We start with an antibody Fv modelled against a bacterial CRM domain-containing protein, its light chain beside a positively charged helix and its heavy chain reaching over neighbouring loops. Every verdict on binding comes from a prediction of the interface, so structures and outcomes alike are computed, not measured.

Here is the target: MPLTKKQIRQLKSLVHHLNPVVIIGQNGLTDAVINEIDITLNTHELVKIRLNGGDRDERQAMIDSICSRCSAELVQSIGHVAAFYRRNPDNPVISLAQD

And here is the starting design: VH: QVQLVQSGAEVKKPGSSVKVSCKASGGTFSDQAHHWVRQAPGQGLEWMGGILPIYGRIDYNQRFKGRVTITADESTSTAYMELSSLRSEDTAVYYCARGGGLDAEPEGLGYWGQGTLVTVSS VL: DIVMTQTPLSLSVTPGQPASISCRSSQSLVDDDGDSFLHWYLQKPGQSPQLLIYFASDRASGVPDRFSGSGSGTDFTLKISRVEAEDVGVYYCMQDFDLPYTFGQGTKLEIK

Structure prediction before any mutation:
């Protein structure tokens, strides 16, 4: 099920405490970087990414690619920073707000 | 519901340290950021820093550069703030605060402890 | 650091009359979803701050509907449609858009 507005707002409150993974342009979205994002999502359920380089359309394409390749949901995007969530059903760590 | 109960008032001499505790109950602890905010007499509110226990992530307001240490004990659901090299201008009420959790409300700094008065005098 | 500027710093209001408090940030507090990371608190005399309004306009649980928040981006307003004696205290805006979190200077509300 998609995240509710309340759940997204809850996750946004945590994003400021994350160290970003840095990606430089679309070519920086390598298999190694995707694997790092996947491991982070498995461990923490939340990842912050700094998207250096490229214009706004290019950054949006990287966001869409991360969502698709990592099966993650976008939590927040501000300028060159985006945060993503993926629940780990085997070992959940974030207790999401319920409606 | 969520409650934050802080340790009692303290009187300290300049140059010493103080460690204030904040015990959380009635909600989740480790997946929420826990913050410290202080208020000098007759003054406004000043954010000191925060900790997100599940990631071991700590952020400090650079104004306190090197004098503040924030920790958490997940087994007791207790956050701590230690302020070292105390000066008279550190006399203030120190609050712990956190955002939402299982209750989902409120967002921002929705839950506050009762405050701990720290008085620094010679 | 994001600077939060409140006006007025002091306000005297006759009971039953409206009150309005302004908060201005030195940079935008809005994200791509349109959420403004601006929250309002009341500190009653001798008490801890309590959340009134979050995300600029949403009332916290138990807050009377005479309190409303508005604004987006850099300019925000807290309104009390009819001030009551229990509304006495200091009102703060706060941003958690970027670290460090910062508060406005406070607006002291008194009853005439």

Numbering runs sequentially along each chain, and residues without a heavy-chain or light-chain label belong to the target. Light-chain Asp31, Asp33 and Asp35 form salt bridges with the target's Lys12, while light-chain Asp35 and Asp58 pair with Arg9. The third light-chain loop meets His16, the second heavy-chain loop gathers around His17, and heavy-chain Asp31 holds Ser95. At each step we compare a variant with the parent, the best design so far.

Step one changes heavy-chain aspartate 59 to phenylalanine and light-chain aspartate 31 to lysine. The former aspartate hydrogen-bonds to His17; the latter pairs with Lys12, hydrogen-bonds to Gln76 and rests against Ile78. The variant underperforms badly in silico, with no reliable placement on the target. Lysine probably repels Lys12, and phenylalanine cannot replace the hydrogen bond.

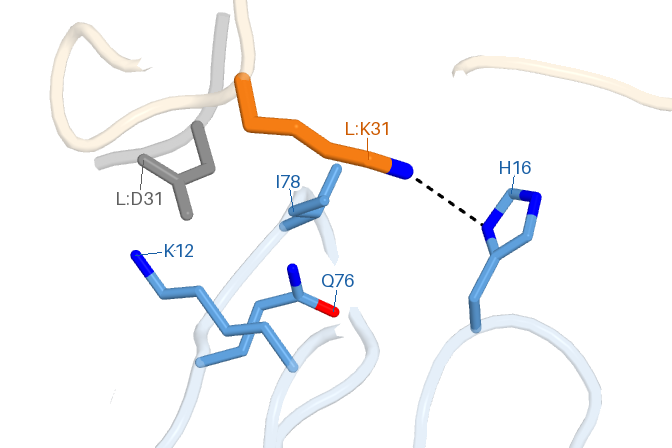
Light-chain aspartate 31 to lysine is shown with the old side chain gray, the new one orange, and target Lys12, His16, Gln76 and Ile78 blue. Dashes in these pictures mark polar contacts in a single prediction; a bond that most other predictions lack is treated as absent in the text.

Step two takes heavy-chain glycine 101 to alanine and light-chain phenylalanine 37 to lysine. The glycine grazes Gln10, Ser95 and Ala97, and the ring lies against Lys12. This pair is expected to hurt greatly. No dependable structure emerges, but crowding at the glycine and like charges at Lys12 are both plausible causes.

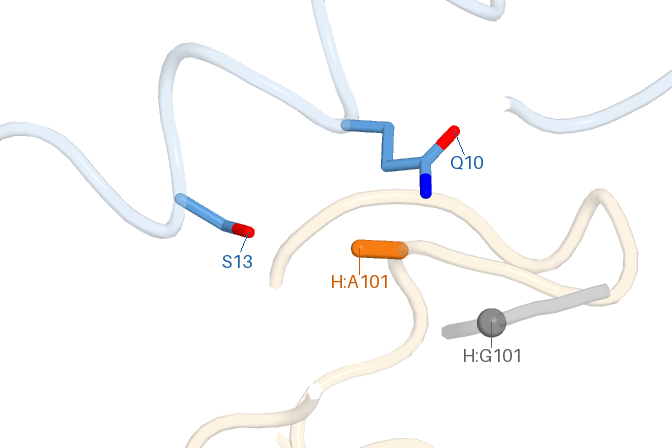
Heavy-chain glycine 101 to alanine is overlaid on the parent's pose near target Gln10 and Ser13.

Next come heavy-chain aspartate 59 to leucine, heavy-chain glycine 101 to tryptophan and light-chain aspartate 35 to glutamine. The old residues respectively bond to His17, skim the surface around Gln10, and bridge Arg9 and Lys12. The edits are predicted to destabilize the complex severely, leaving its arrangement uncertain. Losing two carboxylates could explain that, as could forcing in a bulky ring.

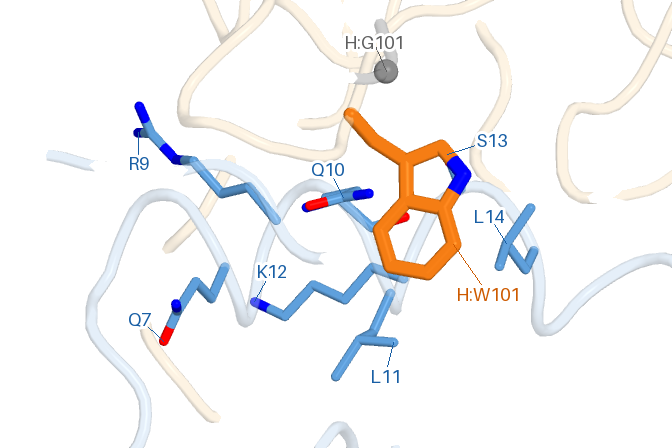
Heavy-chain glycine 101 to tryptophan is overlaid on the parent's pose beside the target helix, including Gln10, Ser13 and Leu14.

In step four we change light-chain aspartate 96 to asparagine and light-chain tyrosine 101 to phenylalanine. The aspartate's backbone hydrogen-bonds to His16, and the tyrosine only brushes His16 and His17. This variant outperforms the parent in silico, so both edits carry forward. The backbone bond survives and the phenylalanine settles against His16, though heavy-chain Asp31 loses its packing with Ile94. Closer ring contact may contribute, but neither edit is tested alone.

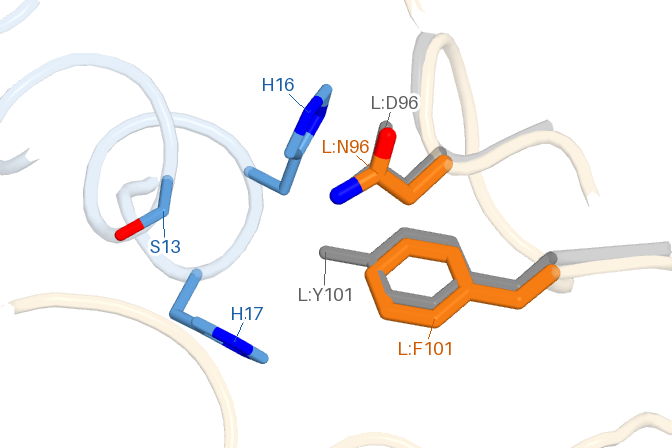
Light-chain aspartate 96 to asparagine and tyrosine 101 to phenylalanine appear with target Ser13, His16 and His17.

Step five combines heavy-chain glycine 101 to glutamine, at a glancing contact with Gln10, and light-chain aspartate 31 to asparagine, at the contact with Lys12, Gln76 and Ile78. It is expected to hurt a great deal, and yields no trustworthy pose. Asparagine keeps the shape but lacks the charge for a salt bridge, and glutamine may be too large.

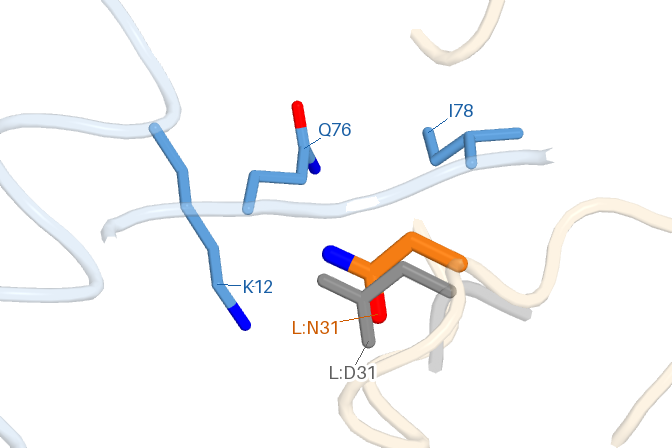
Light-chain aspartate 31 to asparagine is overlaid on the parent's pose with target Lys12, Gln76 and Ile78.

Now take light-chain phenylalanine 37 to isoleucine and light-chain aspartate 58 to glycine. The ring lies on Lys12, and the acid pairs with Arg9. The variant underperforms in silico. Neither replacement keeps a steady contact, light-chain Asp31 releases Gln76 and Ile78, and light-chain Asp32 takes over a Lys12 salt bridge from light-chain Asp35. Perhaps the ring helps position this acidic loop.

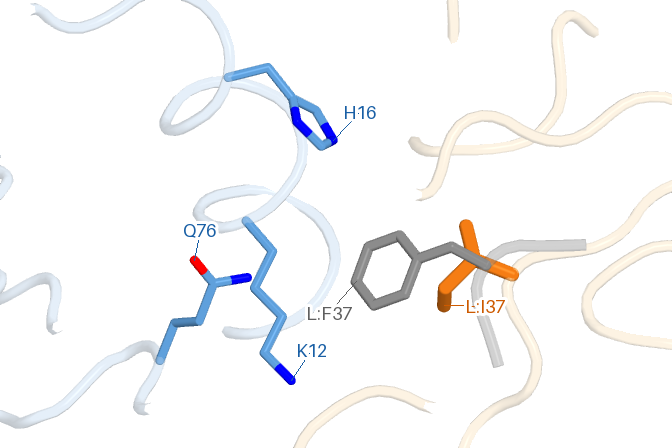
Light-chain phenylalanine 37 to isoleucine is drawn with target Lys12, His16 and Gln76.

Step seven changes heavy-chain aspartate 31 to asparagine and light-chain phenylalanine 55 to glutamine. The aspartate bonds to Ser95's side chain and backbone, while the ring leans on Arg9. Together they are predicted to destabilize the complex strongly, and no clear pose results. Asparagine may accept those hydrogen bonds less well, and glutamine offers arginine no aromatic face.

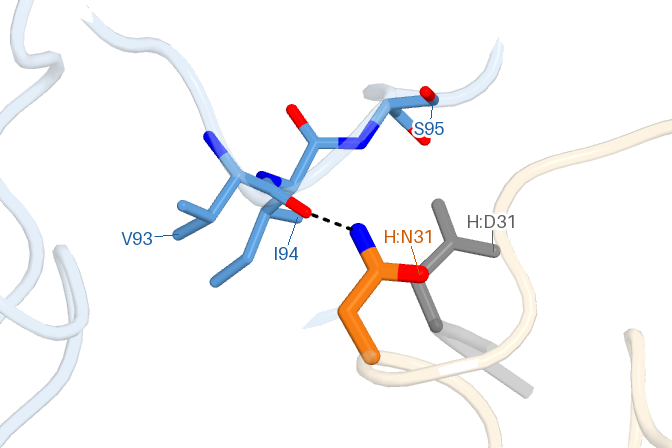
Heavy-chain aspartate 31 to asparagine appears beside target Val93, Ile94 and Ser95.

Step eight brings heavy-chain glycine 100 to leucine and heavy-chain glutamate 107 to arginine. The glycine has no regular partner on the target; the glutamate, in this parent, rests on Ser13. In silico the variant underperforms by a wide margin and cannot be placed reliably. A positive charge probably suits this basic helix poorly, and leucine may distort the loop.

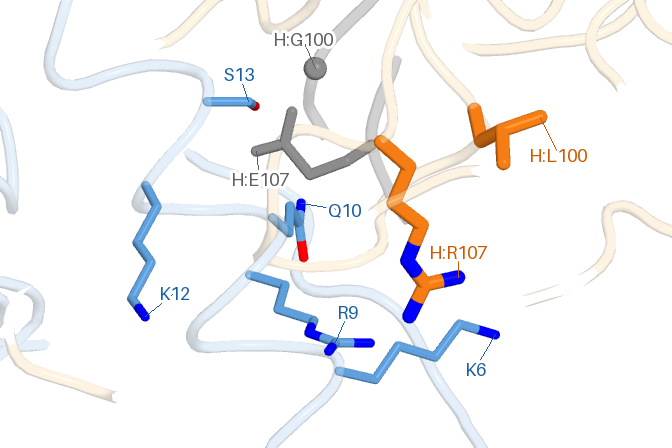
Heavy-chain glycine 100 to leucine and glutamate 107 to arginine are overlaid on the parent's pose near target Arg9, Gln10 and Ser13.

We then try light-chain aspartate 35 to tryptophan and light-chain phenylalanine 55 to glutamate. Both old residues touch Arg9, and the aspartate also pairs with Lys12. The combination is expected to hurt severely, with the binding geometry unresolved. Apparently a new acid nearby cannot make up for the original salt bridges and ring, or the tryptophan does not fit.

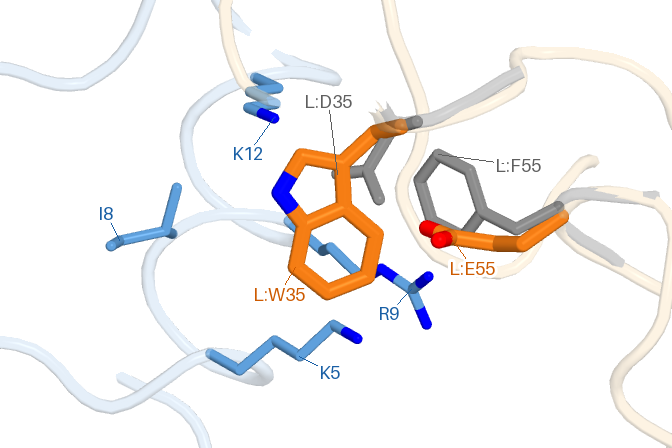
Light-chain aspartate 35 to tryptophan and phenylalanine 55 to glutamate are overlaid on the parent's pose with target Lys5, Ile8, Arg9 and Lys12.

Step ten pairs heavy-chain glycine 100 to valine, where there is no steady contact, with light-chain phenylalanine 37 to glutamate, against Lys12. It is predicted to destabilize the complex. Valine gains packing with Gln10, but glutamate merely grazes His16, and the acidic loop swaps contacts as in step six. That repetition suggests the ring supplies support that another negative charge cannot.

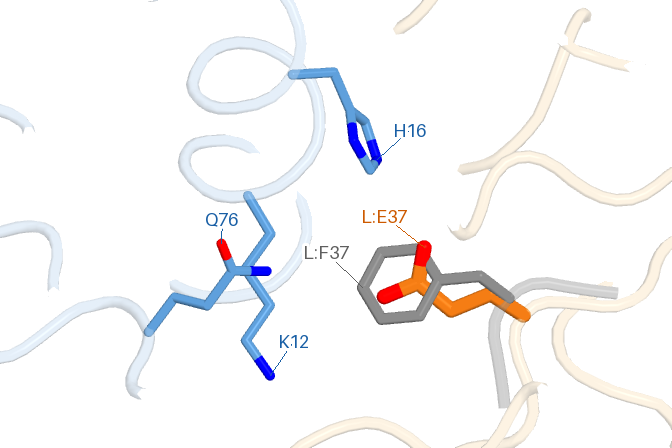
Light-chain phenylalanine 37 to glutamate is shown with target Lys12, His16 and Gln76.

Step eleven changes heavy-chain glutamate 107 to asparagine, light-chain leucine 99 to threonine and light-chain phenylalanine 101 back to tyrosine. The glutamate rests on Ser13, the leucine brushes His16, and the ring packs against His16. The set is expected to help, and it becomes the parent. Asparagine keeps Ser13 and adds a hydrogen bond to Arg9's backbone, while threonine and tyrosine both pack against His16. Elsewhere, light-chain Asp32 gains a bond to Ser77's backbone, and heavy-chain Arg57 loses one to His17's. An amide can donate a hydrogen bond where a carboxylate cannot, which may explain part of the gain.

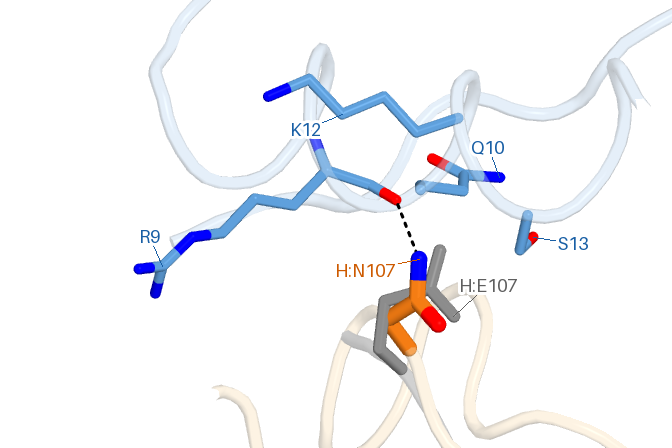
Heavy-chain glutamate 107 to asparagine appears with target Arg9, Gln10, Lys12 and Ser13.

Next are heavy-chain leucine 102 to methionine, heavy-chain alanine 104 to aspartate and light-chain aspartate 98 to valine. The leucine sits on Ser95 and Leu96; the others lightly touch Lys6 and His16, respectively. This variant underperforms in silico. Methionine shifts to Ala97, the new aspartate forms no salt bridge, the valine stays peripheral, and heavy-chain Pro106 loses Lys6. The heavy-chain loop may be seated less snugly.

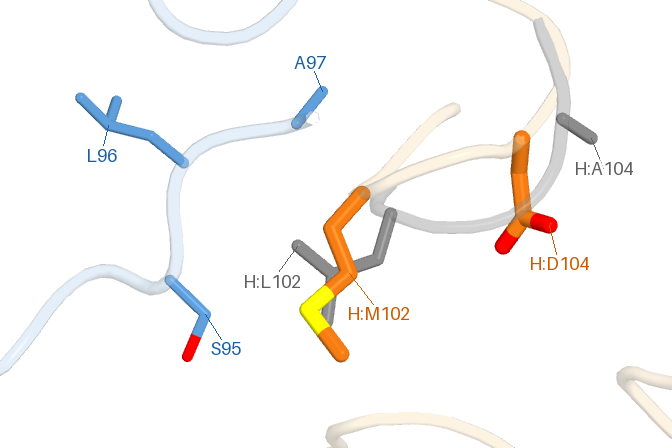
Heavy-chain leucine 102 to methionine and alanine 104 to aspartate are drawn with target Ser95, Leu96 and Ala97.

Step thirteen takes heavy-chain proline 106 to glycine, light-chain phenylalanine 37 to tyrosine and light-chain asparagine 96 back to aspartate. The proline covers Lys6, Arg9 and Gln10, the ring meets Lys12, and the asparagine's backbone bonds to His16. The prediction is essentially unchanged, so the parent stays. Glycine and aspartate make no lasting contact, but tyrosine keeps Lys12 and bonds to Gln76, and light-chain Asp32 reworks its bonds to Ser77. Gains and losses may cancel.

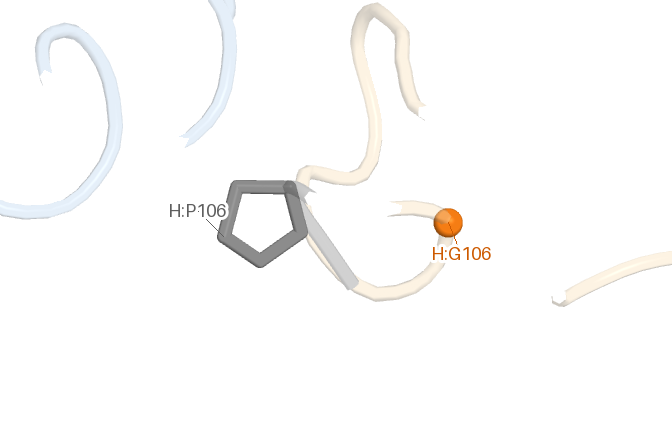
Heavy-chain proline 106 to glycine is shown with the parent overlaid on the new pose and no target residue near enough to draw.

In step fourteen, heavy-chain glycine 101 to proline accompanies light-chain tyrosine 101 to histidine. The glycine skims Gln10 and Ala97, and the tyrosine lies against His16. These edits are expected to hurt. Proline finds no stable partner, and histidine gives up His16 for a faint touch on His17. Either the smaller ring or the stiffer backbone could be responsible.

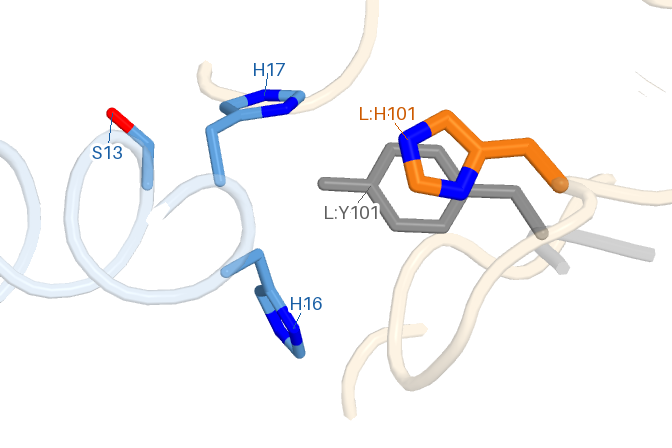
Light-chain tyrosine 101 to histidine appears with target Ser13, His16 and His17.

Step fifteen changes light-chain phenylalanine 55 to glutamine, against Arg9, and light-chain aspartate 98 to serine, at the fringe of His16. It underperforms heavily in silico, without a credible pose. Steps seven and nine also remove this ring and fare similarly, which points to its packing with Arg9, although other edits are present each time.

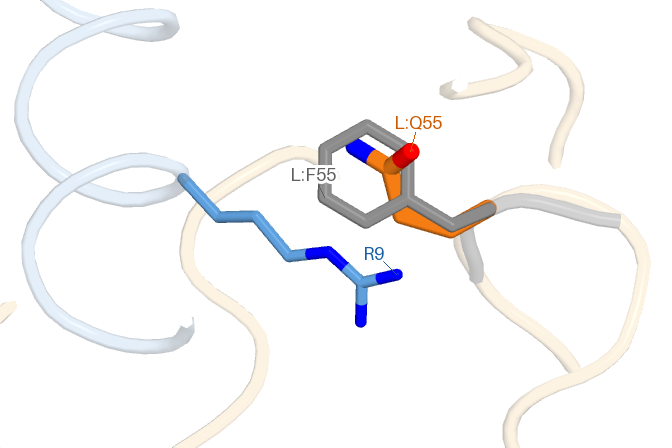
Light-chain phenylalanine 55 to glutamine is drawn beside target Arg9.

Now consider heavy-chain leucine 52 to tryptophan and heavy-chain arginine 57 to leucine. Both old residues pack against His17; the leucine also meets Leu14, and the arginine hydrogen-bonds to Asn19. The pair is predicted to destabilize the complex greatly. Tryptophan keeps His17 but loses Leu14, the new leucine scarcely reaches His17 and Leu18, and heavy-chain Asp59 loses its bond to His17. Despite added light-chain packing on the histidines, the larger ring may disturb the fit here.

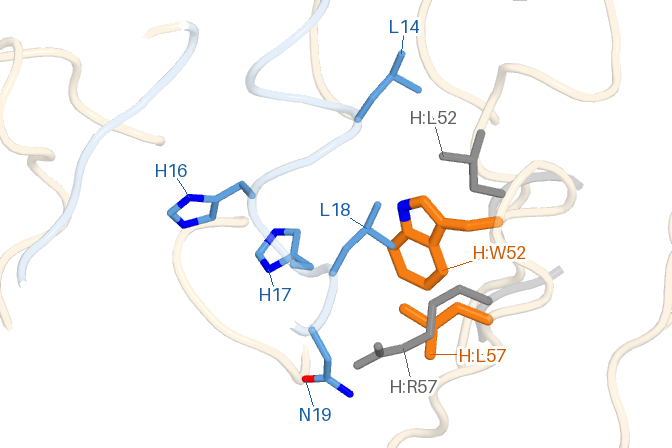
Heavy-chain leucine 52 to tryptophan and arginine 57 to leucine appear with target Leu14, His17, Leu18 and Asn19.

Step seventeen makes heavy-chain aspartate 31 to tyrosine and heavy-chain alanine 104 to glycine. The aspartate touches Ile94 and bonds to Ser95, while the alanine just reaches Lys6. This is expected to hurt badly, and the antibody finds no convincing position. As in step seven, losing the carboxylate at Ser95 is a likely cause, though glycine could also loosen its loop.

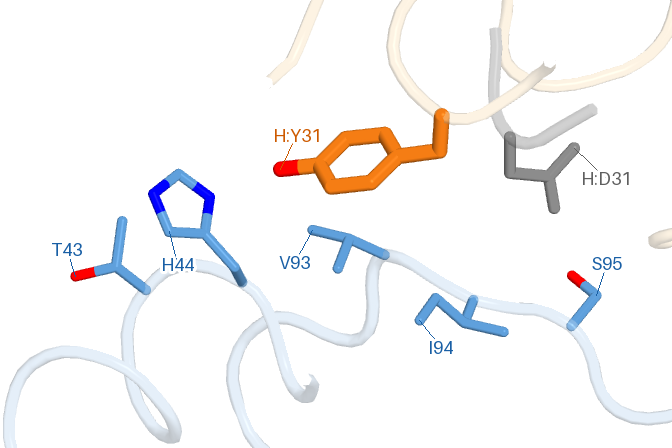
Heavy-chain aspartate 31 to tyrosine is shown near target His44, Val93, Ile94 and Ser95.

Step eighteen changes heavy-chain arginine 57 to threonine and light-chain tyrosine 101 to phenylalanine. The arginine contacts His17 and Asn19, and the tyrosine rests on His16. The variant outperforms the parent in silico, and both edits are kept. Threonine packs against His17 and hydrogen-bonds to its backbone, while phenylalanine retains His16; the Asn19 bond goes, as does heavy-chain Ala33's contact with His17. A short side chain with a hydroxyl may suit this spot, though its effect is not isolated.

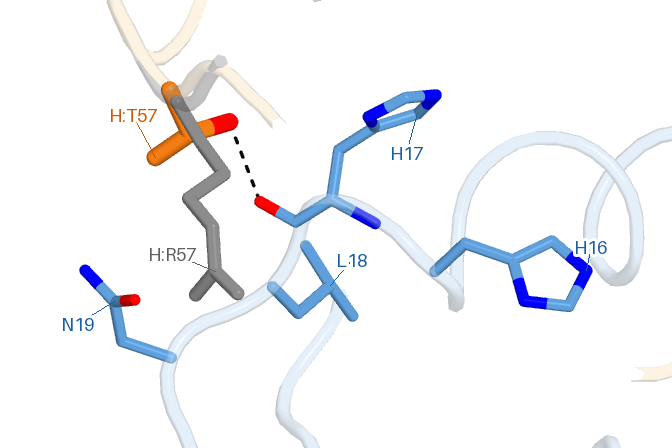
Heavy-chain arginine 57 to threonine appears with target His16, His17, Leu18 and Asn19.

That variant is the best of the series. It carries heavy-chain Thr57 and Asn107 with light-chain Asn96, Thr99 and Phe101, and it far outperforms the start in silico, although confidence in its modelled interface is only moderate.

Here is its sequence: VH: QVQLVQSGAEVKKPGSSVKVSCKASGGTFSDQAHHWVRQAPGQGLEWMGGILPIYGTIDYNQRFKGRVTITADESTSTAYMELSSLRSEDTAVYYCARGGGLDAEPNGLGYWGQGTLVTVSS VL: DIVMTQTPLSLSVTPGQPASISCRSSQSLVDDDGDSFLHWYLQKPGQSPQLLIYFASDRASGVPDRFSGSGSGTDFTLKISRVEAEDVGVYYCMQNFDTPFTFGQGTKLEIK

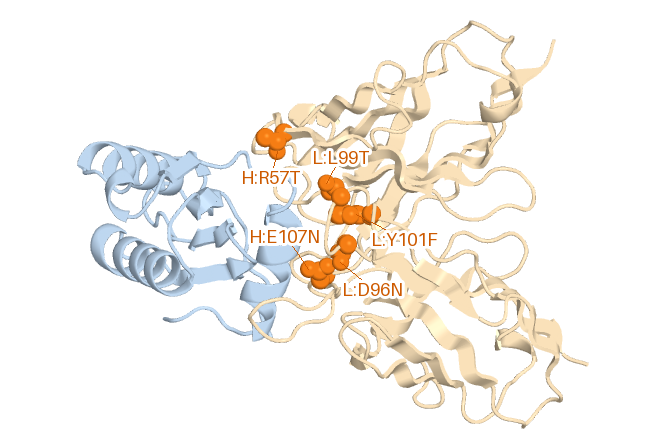
The whole final complex shows the target in pale blue, the antibody in pale orange, and side chains that differ from the start as orange spheres.

So what does this target want? Since the edits always come in groups, our answer is an inference. Around Arg9 and Lys12, the predictions favor acids supported by aromatic rings: light-chain Asp31, Asp33, Asp35 and Asp58, with light-chain Phe55 and phenylalanine, or perhaps tyrosine, at light-chain position 37. Against His16 they accept either phenylalanine or tyrosine at light-chain position 101. Around His17 they favor modest size and hydrogen bonding, supplied by heavy-chain Leu52, Thr57 and Asp59. Heavy-chain Asp31 and Leu102 hold the Ser95 region, while heavy-chain Pro106 and Asn107 lie along the helix.

The predictions also favor keeping glycine at heavy-chain positions 100 and 101. They argue against facing the basic helix with positive charge, stripping away the acids and rings that meet it, or crowding His17 with extra bulk.